An arginine on one helix of the bacterial 50S ribosomal protein L22 meets four residues of the starting binder, a 69-residue miniprotein with two helices facing this target. Every structure here is a computer model, and every effect on binding is a prediction drawn from those models, not a measurement.

Target: MMSSKVMPRSKGLNLRCKPQMINRAAHRVRGMAVSDAILRLTSQNDKASRLLLKLLNEAIANAEHNLELPSASLFVSCINVGKGVAMKRFRPVMRGMAHKYKKRTTNVEIILGTGEANG

Starting binder: PSEEDIARELFRPMREGFYEDVREQAREEGGMTREDIRELFRRVDRMMDRAWRIWRRAFLARRRRAAGQ

Folding the sequences together gives this model.
Amino acid sequence: MMSSKVMPRSKGLNLRCKPQMINRAAHRVRGMAVSDAILRLTSQNDKASRLLLKLLNEAIANAEHNLELPSASLFVSCINVGKGVAMKRFRPVMRGMAHKYKKRTTNVEIILGTGEANG
Amino acid sequence: PSEEDIARELFRPMREGFYEDVREQAREEGGMTREDIRELFRRVDRMMDRAWRIWRRAFLARRRRAAGQ
Repeated sequence: MMSSKVMPRSKGLNLRCKPQMINRAAHRVRGMAVSDAILRLTSQNDKASRLLLKLLNEAIANAEHNLELPSASLFVSCINVGKGVAMKRFRPVMRGMAHKYKKRTTNVEIILGTGEANG
Repeated sequence: PSEEDIARELFRPMREGFYEDVREQAREEGGMTREDIRELFRRVDRMMDRAWRIWRRAFLARRRRAAGQ
């Protein structure tokens, strides 16, 4: 039986970009054909868009390699954005001294769909 | 300029953006060795080589749709 749950996907854990910035970029490409999404993310070329492009390319490569699905048939079905682990960091401010600060990270999952029902 | 040359120029800033991200990470963490940084650059290069092939196909497909209108 062909699985109805075979959907190409990729995950990025604890990405070094704030969840709000990732979600803003994700909103601009949700539901788009992957060809349009790739072009839009490249035109933005900010950190969030680059991280999404990385994940999108991984999902497309998985679809083409593992499922033999052409990228022309793929669209961005879902982008799940969640809070990752906050990283505690130190910034040098004086000789031998550092100030503690918190750097938020983001967990992202991109799930692709086909324009054609699998069946 | 060929469509290939146009595509390459439009995509090139993406790789440079990832390099800048690596440099920013290295500055913020402060403890990364030169080898750690080189490994991050190598990972960017491998990812960008794969992404370029997919991006180029998408770019040419979009141009073909626009030309058909």

The starting binder is the first running best. Mutations are always in the binder, and target residues are identified as such. Both chains have an Arg50; the arginine above is the target's.

What happens when Gly17Ser, Glu24Gln and Ile54Val are made together? In the first helix, Gly17 makes a backbone hydrogen bond to target Arg50 and Glu24 forms a salt bridge with target Lys47. In the second, Ile54 rests against target Ile60.

Result: The mutant is predicted to bind far more weakly and has no reliable docked position. Added bulk, lost charge or reduced packing could each be responsible.

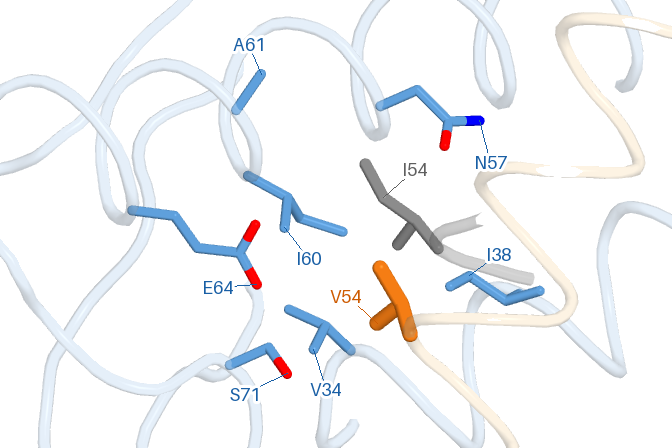
Ile54Val near target Ile38, Asn57 and Ile60, with the old side chain gray, the new one orange and target residues blue. Throughout, dashed lines are the polar contacts of just the one model drawn; a bond that most other predictions lack is treated as absent in the text.

What does Gly17Tyr do alone, at the glycine whose backbone bonds to target Arg50?

Result: Predicted binding is sharply reduced, and the model cannot place the binder with confidence. The helix probably approaches the target too closely here to fit a large ring.

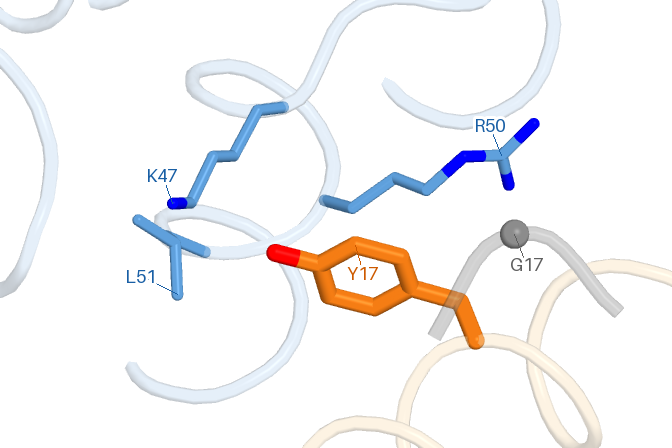
Gly17Tyr with target Lys47, Arg50 and Leu51.

How does Phe41Tyr fare, at a second-helix position with no consistent target contact?

Result: Predicted binding is essentially unchanged, so the mutation is not kept. Tyrosine makes no lasting contact either, which presumably leaves its hydroxyl little to contribute.

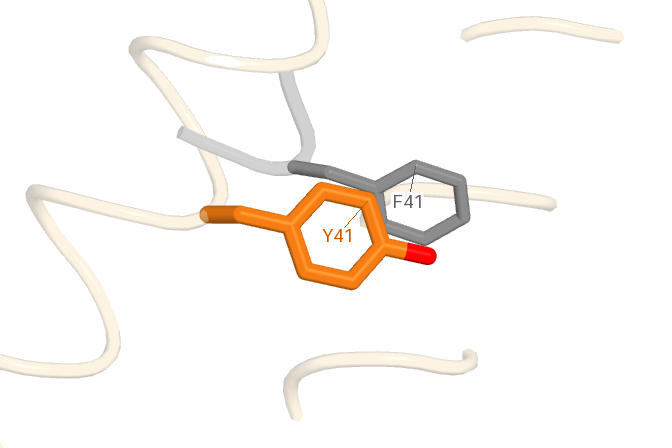
Phe41Tyr, with no target residue near enough to draw.

What follows from combining Phe18Gln, Met47Tyr and Ala58Thr? Phe18 lies against target Arg50, Met47 against target Lys54, and Ala58 against target Ser35.

Result: This mutant is predicted to bind more tightly and becomes the running best, with all three mutations. Gln18 still touches target Arg50 and adds a hydrogen bond to its backbone. Tyr47 touches target Lys54 and Asn57, with a backbone hydrogen bond to the latter, while Thr58 stays on target Ser35. Binder Phe11 gains contact with target Ile38 and Thr42, as binder Trp55 gives up its contact with the first and its hydrogen bond to the second. The new polar bonds may help, but no single mutation can take the credit.

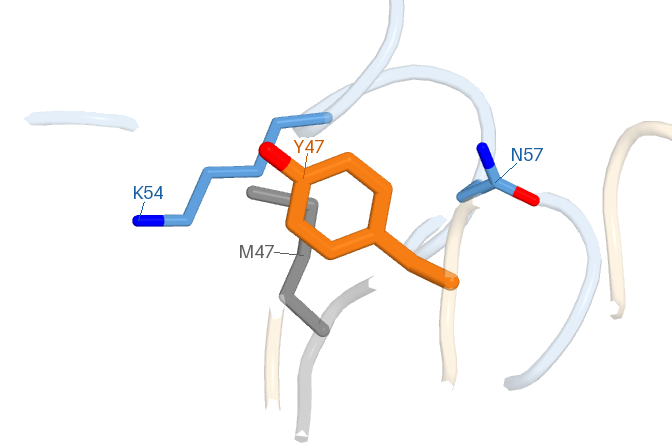
Met47Tyr with target Lys54 and Asn57.

What is the effect of Ala51His, where a second-helix methyl group meets target Ile38?

Result: It is expected to reduce affinity greatly. The binder shifts, and His51 finds no stable partner. Binder Phe11 leaves target Ile38, and Gln18 loses its bond to target Arg50. A polar ring probably cannot fit this snug hydrophobic spot.

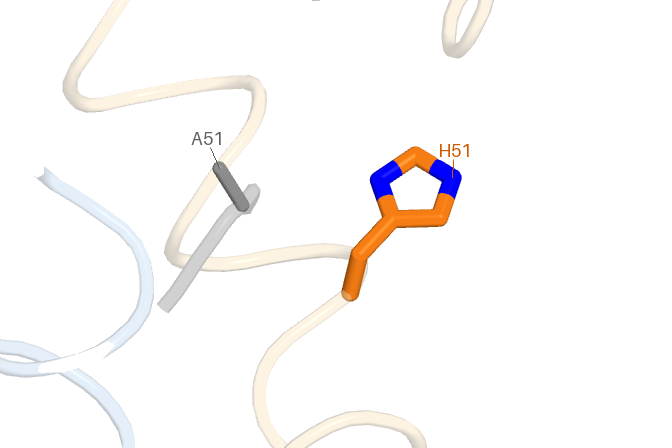
Ala51His, with no target residue near enough to draw.

How do Gln18Trp, Arg50Leu and Ile54Val perform together? Gln18 bonds to the backbone of target Arg50. Binder Arg50 touches target Ala61 and pairs with target Glu64, while Ile54 contacts target Ile38, Ile60 and Ser71.

Result: The mutant is a poorer predicted binder. Trp18 spreads over target Arg50, Leu51 and Lys54 but lacks the hydrogen bond. Leu50 has no consistent contact, and Val54 only grazes target Ile38 and Asn57. These losses plausibly outweigh tryptophan's broader packing.

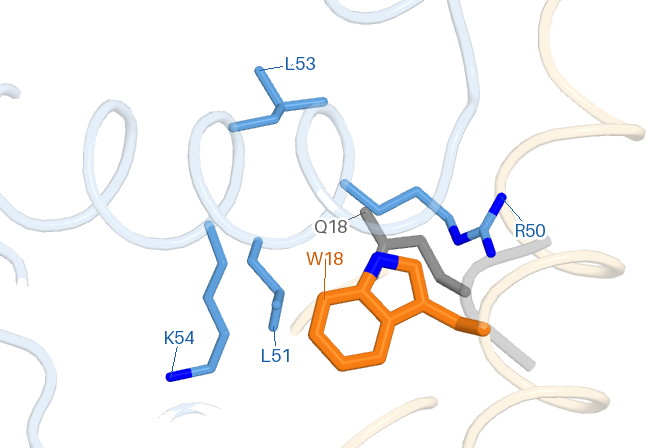
Gln18Trp with target Arg50, Leu51, Leu53 and Lys54.

What comes of Met48Trp, at a second-helix residue that leans on target Leu53?

Result: Predicted binding is greatly reduced. Trp48 still touches target Leu53, but Gln18 loses its bond to target Arg50, and Tyr47 exchanges its backbone bond to target Asn57 for another hydrogen bond there. The rigid ring may push neighbouring contacts out of alignment.

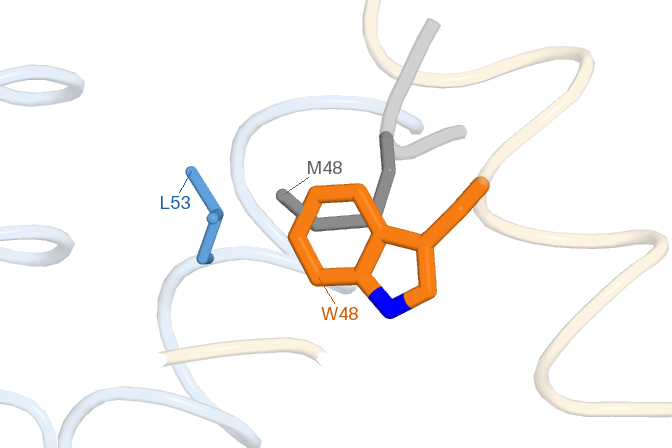
Met48Trp with target Leu53.

How does the binder respond to Phe11His with Tyr47Glu? Phe11 covers target Ile38 and Thr42, and Tyr47 lies along target Lys54 and Asn57.

Result: The pair is expected to reduce affinity severely, and no dependable complex emerges. Both mutations make a packing side chain more polar, and either could be the cause.

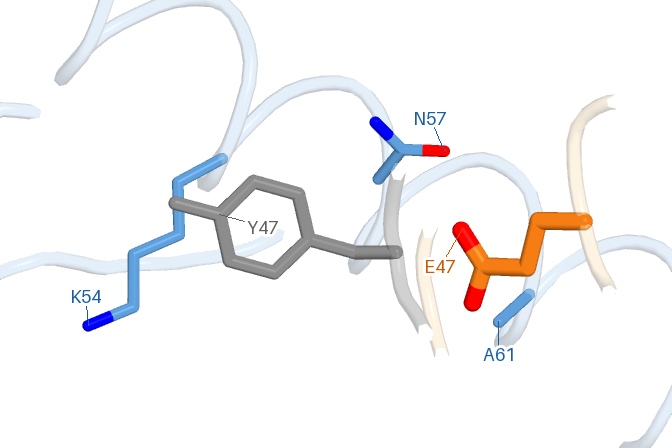
Tyr47Glu with target Lys54, Asn57 and Ala61.

What does Glu24Thr do, at the salt bridge to target Lys47?

Result: The mutant is predicted to bind much more weakly, with its placement uncertain. Threonine removes a negative charge facing a basic patch, and its branched shape suits helices less well; either may matter.

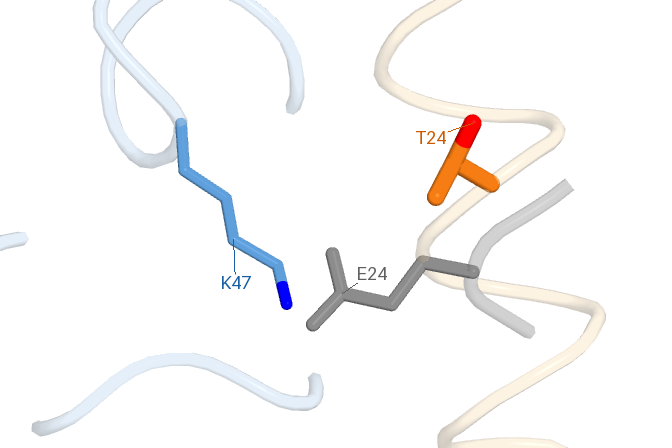
Glu24Thr with target Lys47.

What happens with Tyr47Met, which restores the starting residue where tyrosine touches target Lys54 and Asn57?

Result: Predicted binding is improved, and this mutant becomes the running best. Met47 keeps both contacts and the backbone bond to target Asn57, while Gln18 now also reaches target Lys54. A slim, flexible chain may settle here more easily than a ring, suggesting that the earlier gain came from Gln18, Thr58 or both.

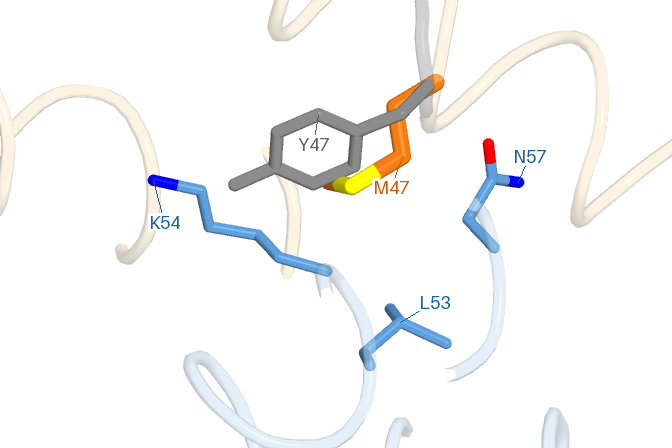
Tyr47Met with target Leu53, Lys54 and Asn57.

What is the combined effect of Met14Leu, Glu28Asp and Arg50Thr? Met14 nestles among target Thr42, Asn45, Arg50 and Leu53. Glu28 pairs with target Arg16 and Lys103, and binder Arg50 now hydrogen-bonds to target Asn57.

Result: This is a far poorer predicted binder, without a trustworthy docked arrangement. All three replacements have less reach, which may explain the loss, though their effects cannot be separated.

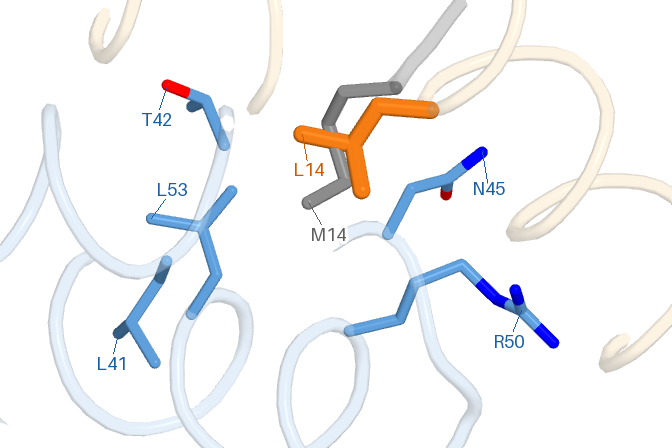
Met14Leu with target Leu41, Thr42, Asn45, Arg50 and Leu53.

How do Met14Gln and Ala51Phe fare together? Met14 sits between target Thr42, Asn45, Arg50 and Leu53, and Ala51 touches target Ile38.

Result: Predicted binding is drastically reduced, and the binder has no convincing position. Phenylalanine may crowd position 51, as histidine seemed to, and glutamine may be too polar beside target Leu53.

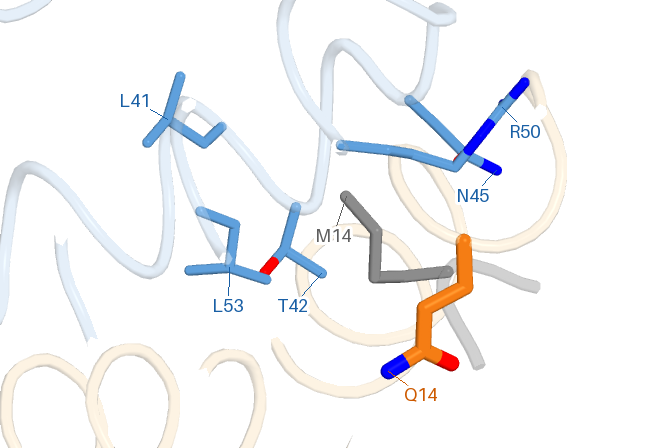
Met14Gln with target Leu41, Thr42, Asn45, Arg50 and Leu53.

What follows from Glu28Ala with Arg50Trp? Glu28 bridges target Arg16 and Lys103, while binder Arg50 lies against target Asn57 and bonds to it.

Result: The mutant is predicted to bind far more weakly, and its docking is unresolved. Alanine cannot form salt bridges and tryptophan may be too wide, but neither is tested alone.

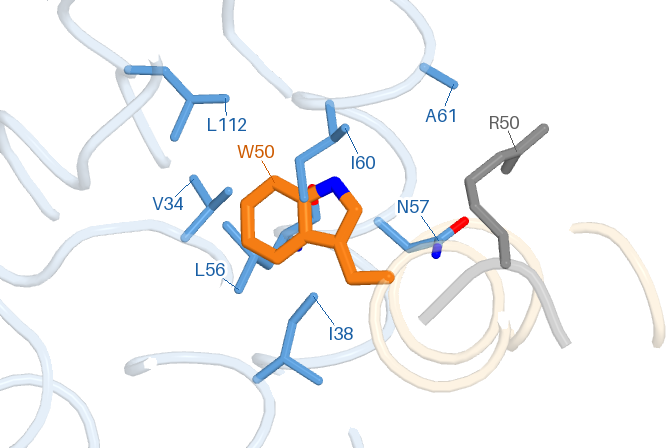
Binder Arg50Trp with target residues including Ile38, Asn57, Ile60 and Ala61.

What do Gly17Asn, Arg57Asn and Arg62Tyr do as a set? Gly17 is the backbone partner of target Arg50. On the second helix, Arg57 hydrogen-bonds to target Ser71 and Arg62 pairs with target Asp36.

Result: They are expected to reduce affinity substantially, and the model yields no credible complex. Crowding at position 17 would fit the serine and tyrosine mutants, though removing two positive charges near target acids could also hurt.

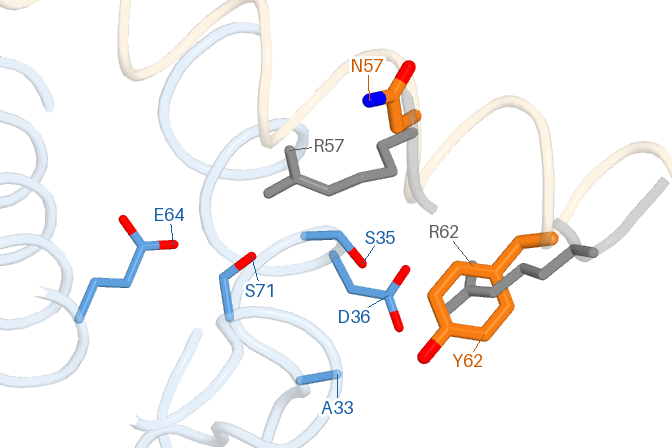
Arg62Tyr and Arg57Asn with target Ser35, Asp36, Glu64 and Ser71.

How does Glu24Asp with Arg50Tyr compare? Glu24 pairs with target Lys47, and binder Arg50 bonds to target Asn57.

Result: Predicted binding is about the same, and the running best stands. Asp24 makes no regular contact, and Gln18 and Met47 both leave target Lys54. Tyr50, however, lies across target Asn57, Ile60 and Ala61 and hydrogen-bonds to target Glu64. Gains may offset losses. The salt bridge at position 24 appears dispensable in this combination, although aspartate does keep the charge.

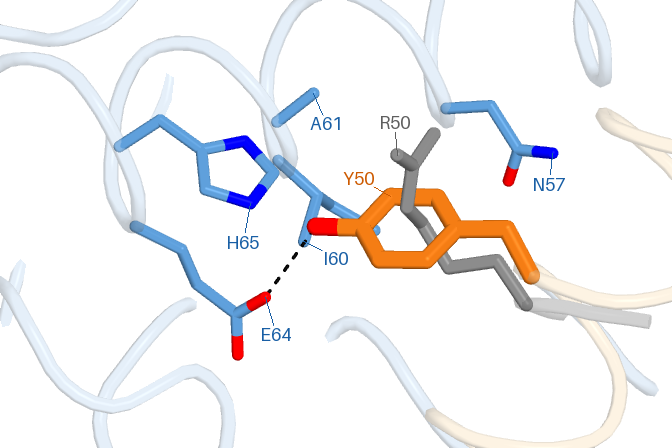
Binder Arg50Tyr with target Asn57, Ile60, Ala61, Glu64 and His65.

What comes of Ala7Asp, Asp21Asn and Glu24Gln? Ala7 just brushes target Leu39, while Asp21 and Glu24 form salt bridges with target Arg50 and Lys47, respectively.

Result: The mutant is a much poorer predicted binder and cannot be docked reliably. Two acids facing basic residues are neutralized and a charge appears beside a leucine, any of which could contribute.

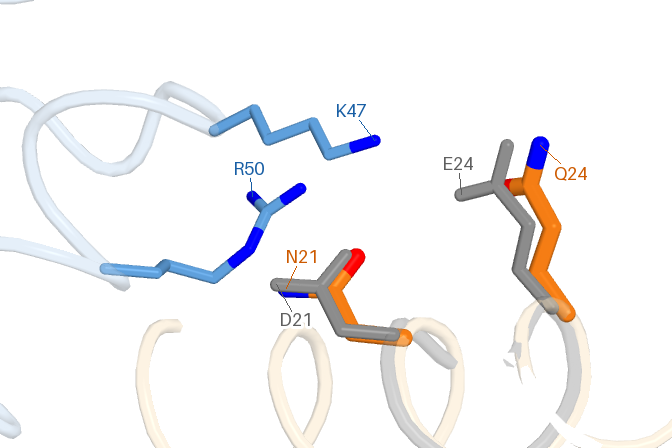
Asp21Asn and Glu24Gln with target Lys47 and Arg50.

What happens when Ala7Val joins Pro13Arg in the first helix? Ala7 has only slight contact with target Leu39, and Pro13 makes a backbone hydrogen bond to target Asn45.

Result: The pair is expected to enhance affinity, and both mutations enter the running best. Val7 packs against target Leu39 and Arg13 preserves the backbone bond, although binder Arg57 loses its bond to target Ser71. Fuller hydrophobic contact, a steadier helix without proline, or both may account for the gain.

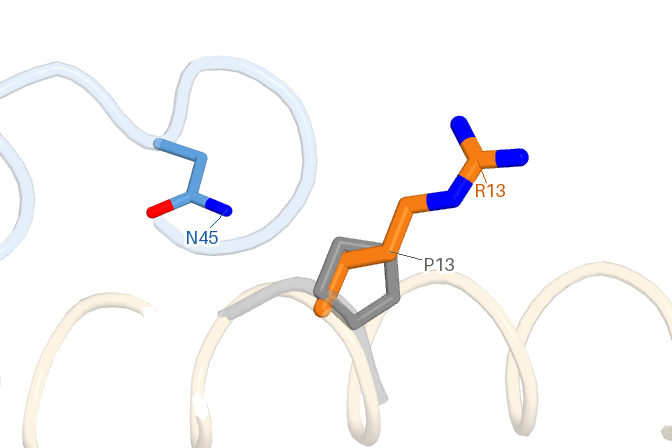
Pro13Arg with target Asn45.

What is the effect of Met47Ile, where methionine runs along target Lys54 and Asn57?

Result: Predicted binding is steeply reduced, with no well-defined complex. Unlike methionine and tyrosine, isoleucine branches right next to the backbone, which may spoil the fit or strain the helix.

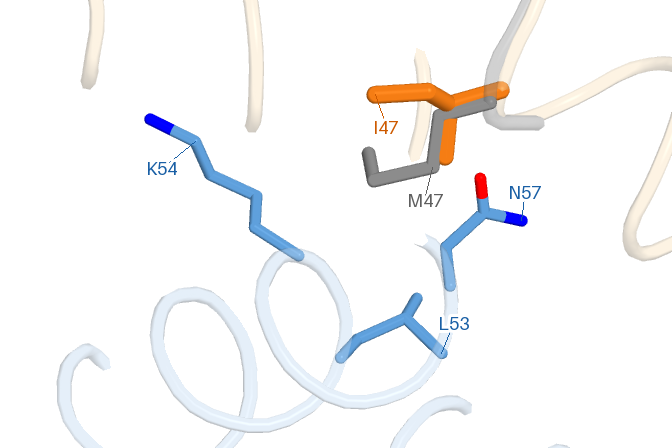
Met47Ile with target Leu53, Lys54 and Asn57.

The best design overall carries Ala7Val, Pro13Arg, Phe18Gln and Ala58Thr. Its interface is modelled with confidence, and it is predicted to bind far more tightly than the starting binder.

Final binder: PSEEDIVRELFRRMREGQYEDVREQAREEGGMTREDIRELFRRVDRMMDRAWRIWRRTFLARRRRAAGQ

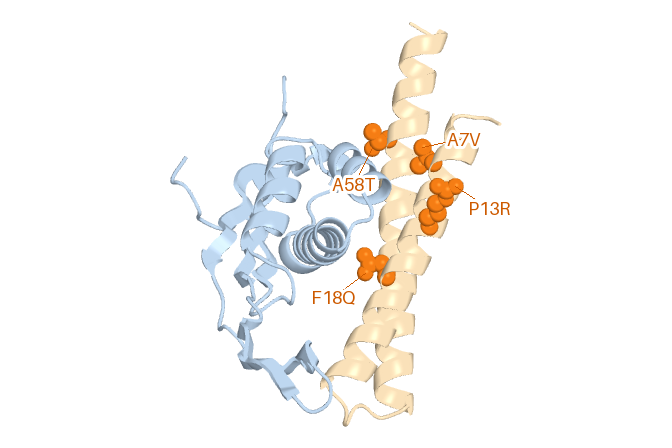
The final complex, with the target pale blue, the binder pale orange and side chains that differ from the start as orange spheres.

For this target, the predictions favor a closely fitted hydrophobic centre. Binder Val7 and Trp55 cover target Leu39, while Phe11, Ala51 and Ile54 gather around target Ile38. Flexible methionines suit positions 14 and 48, near target Leu53, and position 47, beside target Lys54 and Asn57. Evidence for positions 7, 11, 14 and 54 comes only from combined mutations.

Around that centre, the models favor matched polar partners: binder Gln18 for the backbone of target Arg50, acids at 21, 24, 28 and 29 facing target Arg50, Lys47, Arg16 and Lys103, and binder Arg62 opposite target Asp36. Binder position 50 appears to suit a long side chain that can bond to target Asn57 or Glu64, either arginine or perhaps tyrosine. The predictions argue against enlarging Gly17 or Ala51, putting tryptophan at 48 or isoleucine at 47, and removing the negative charge at 24.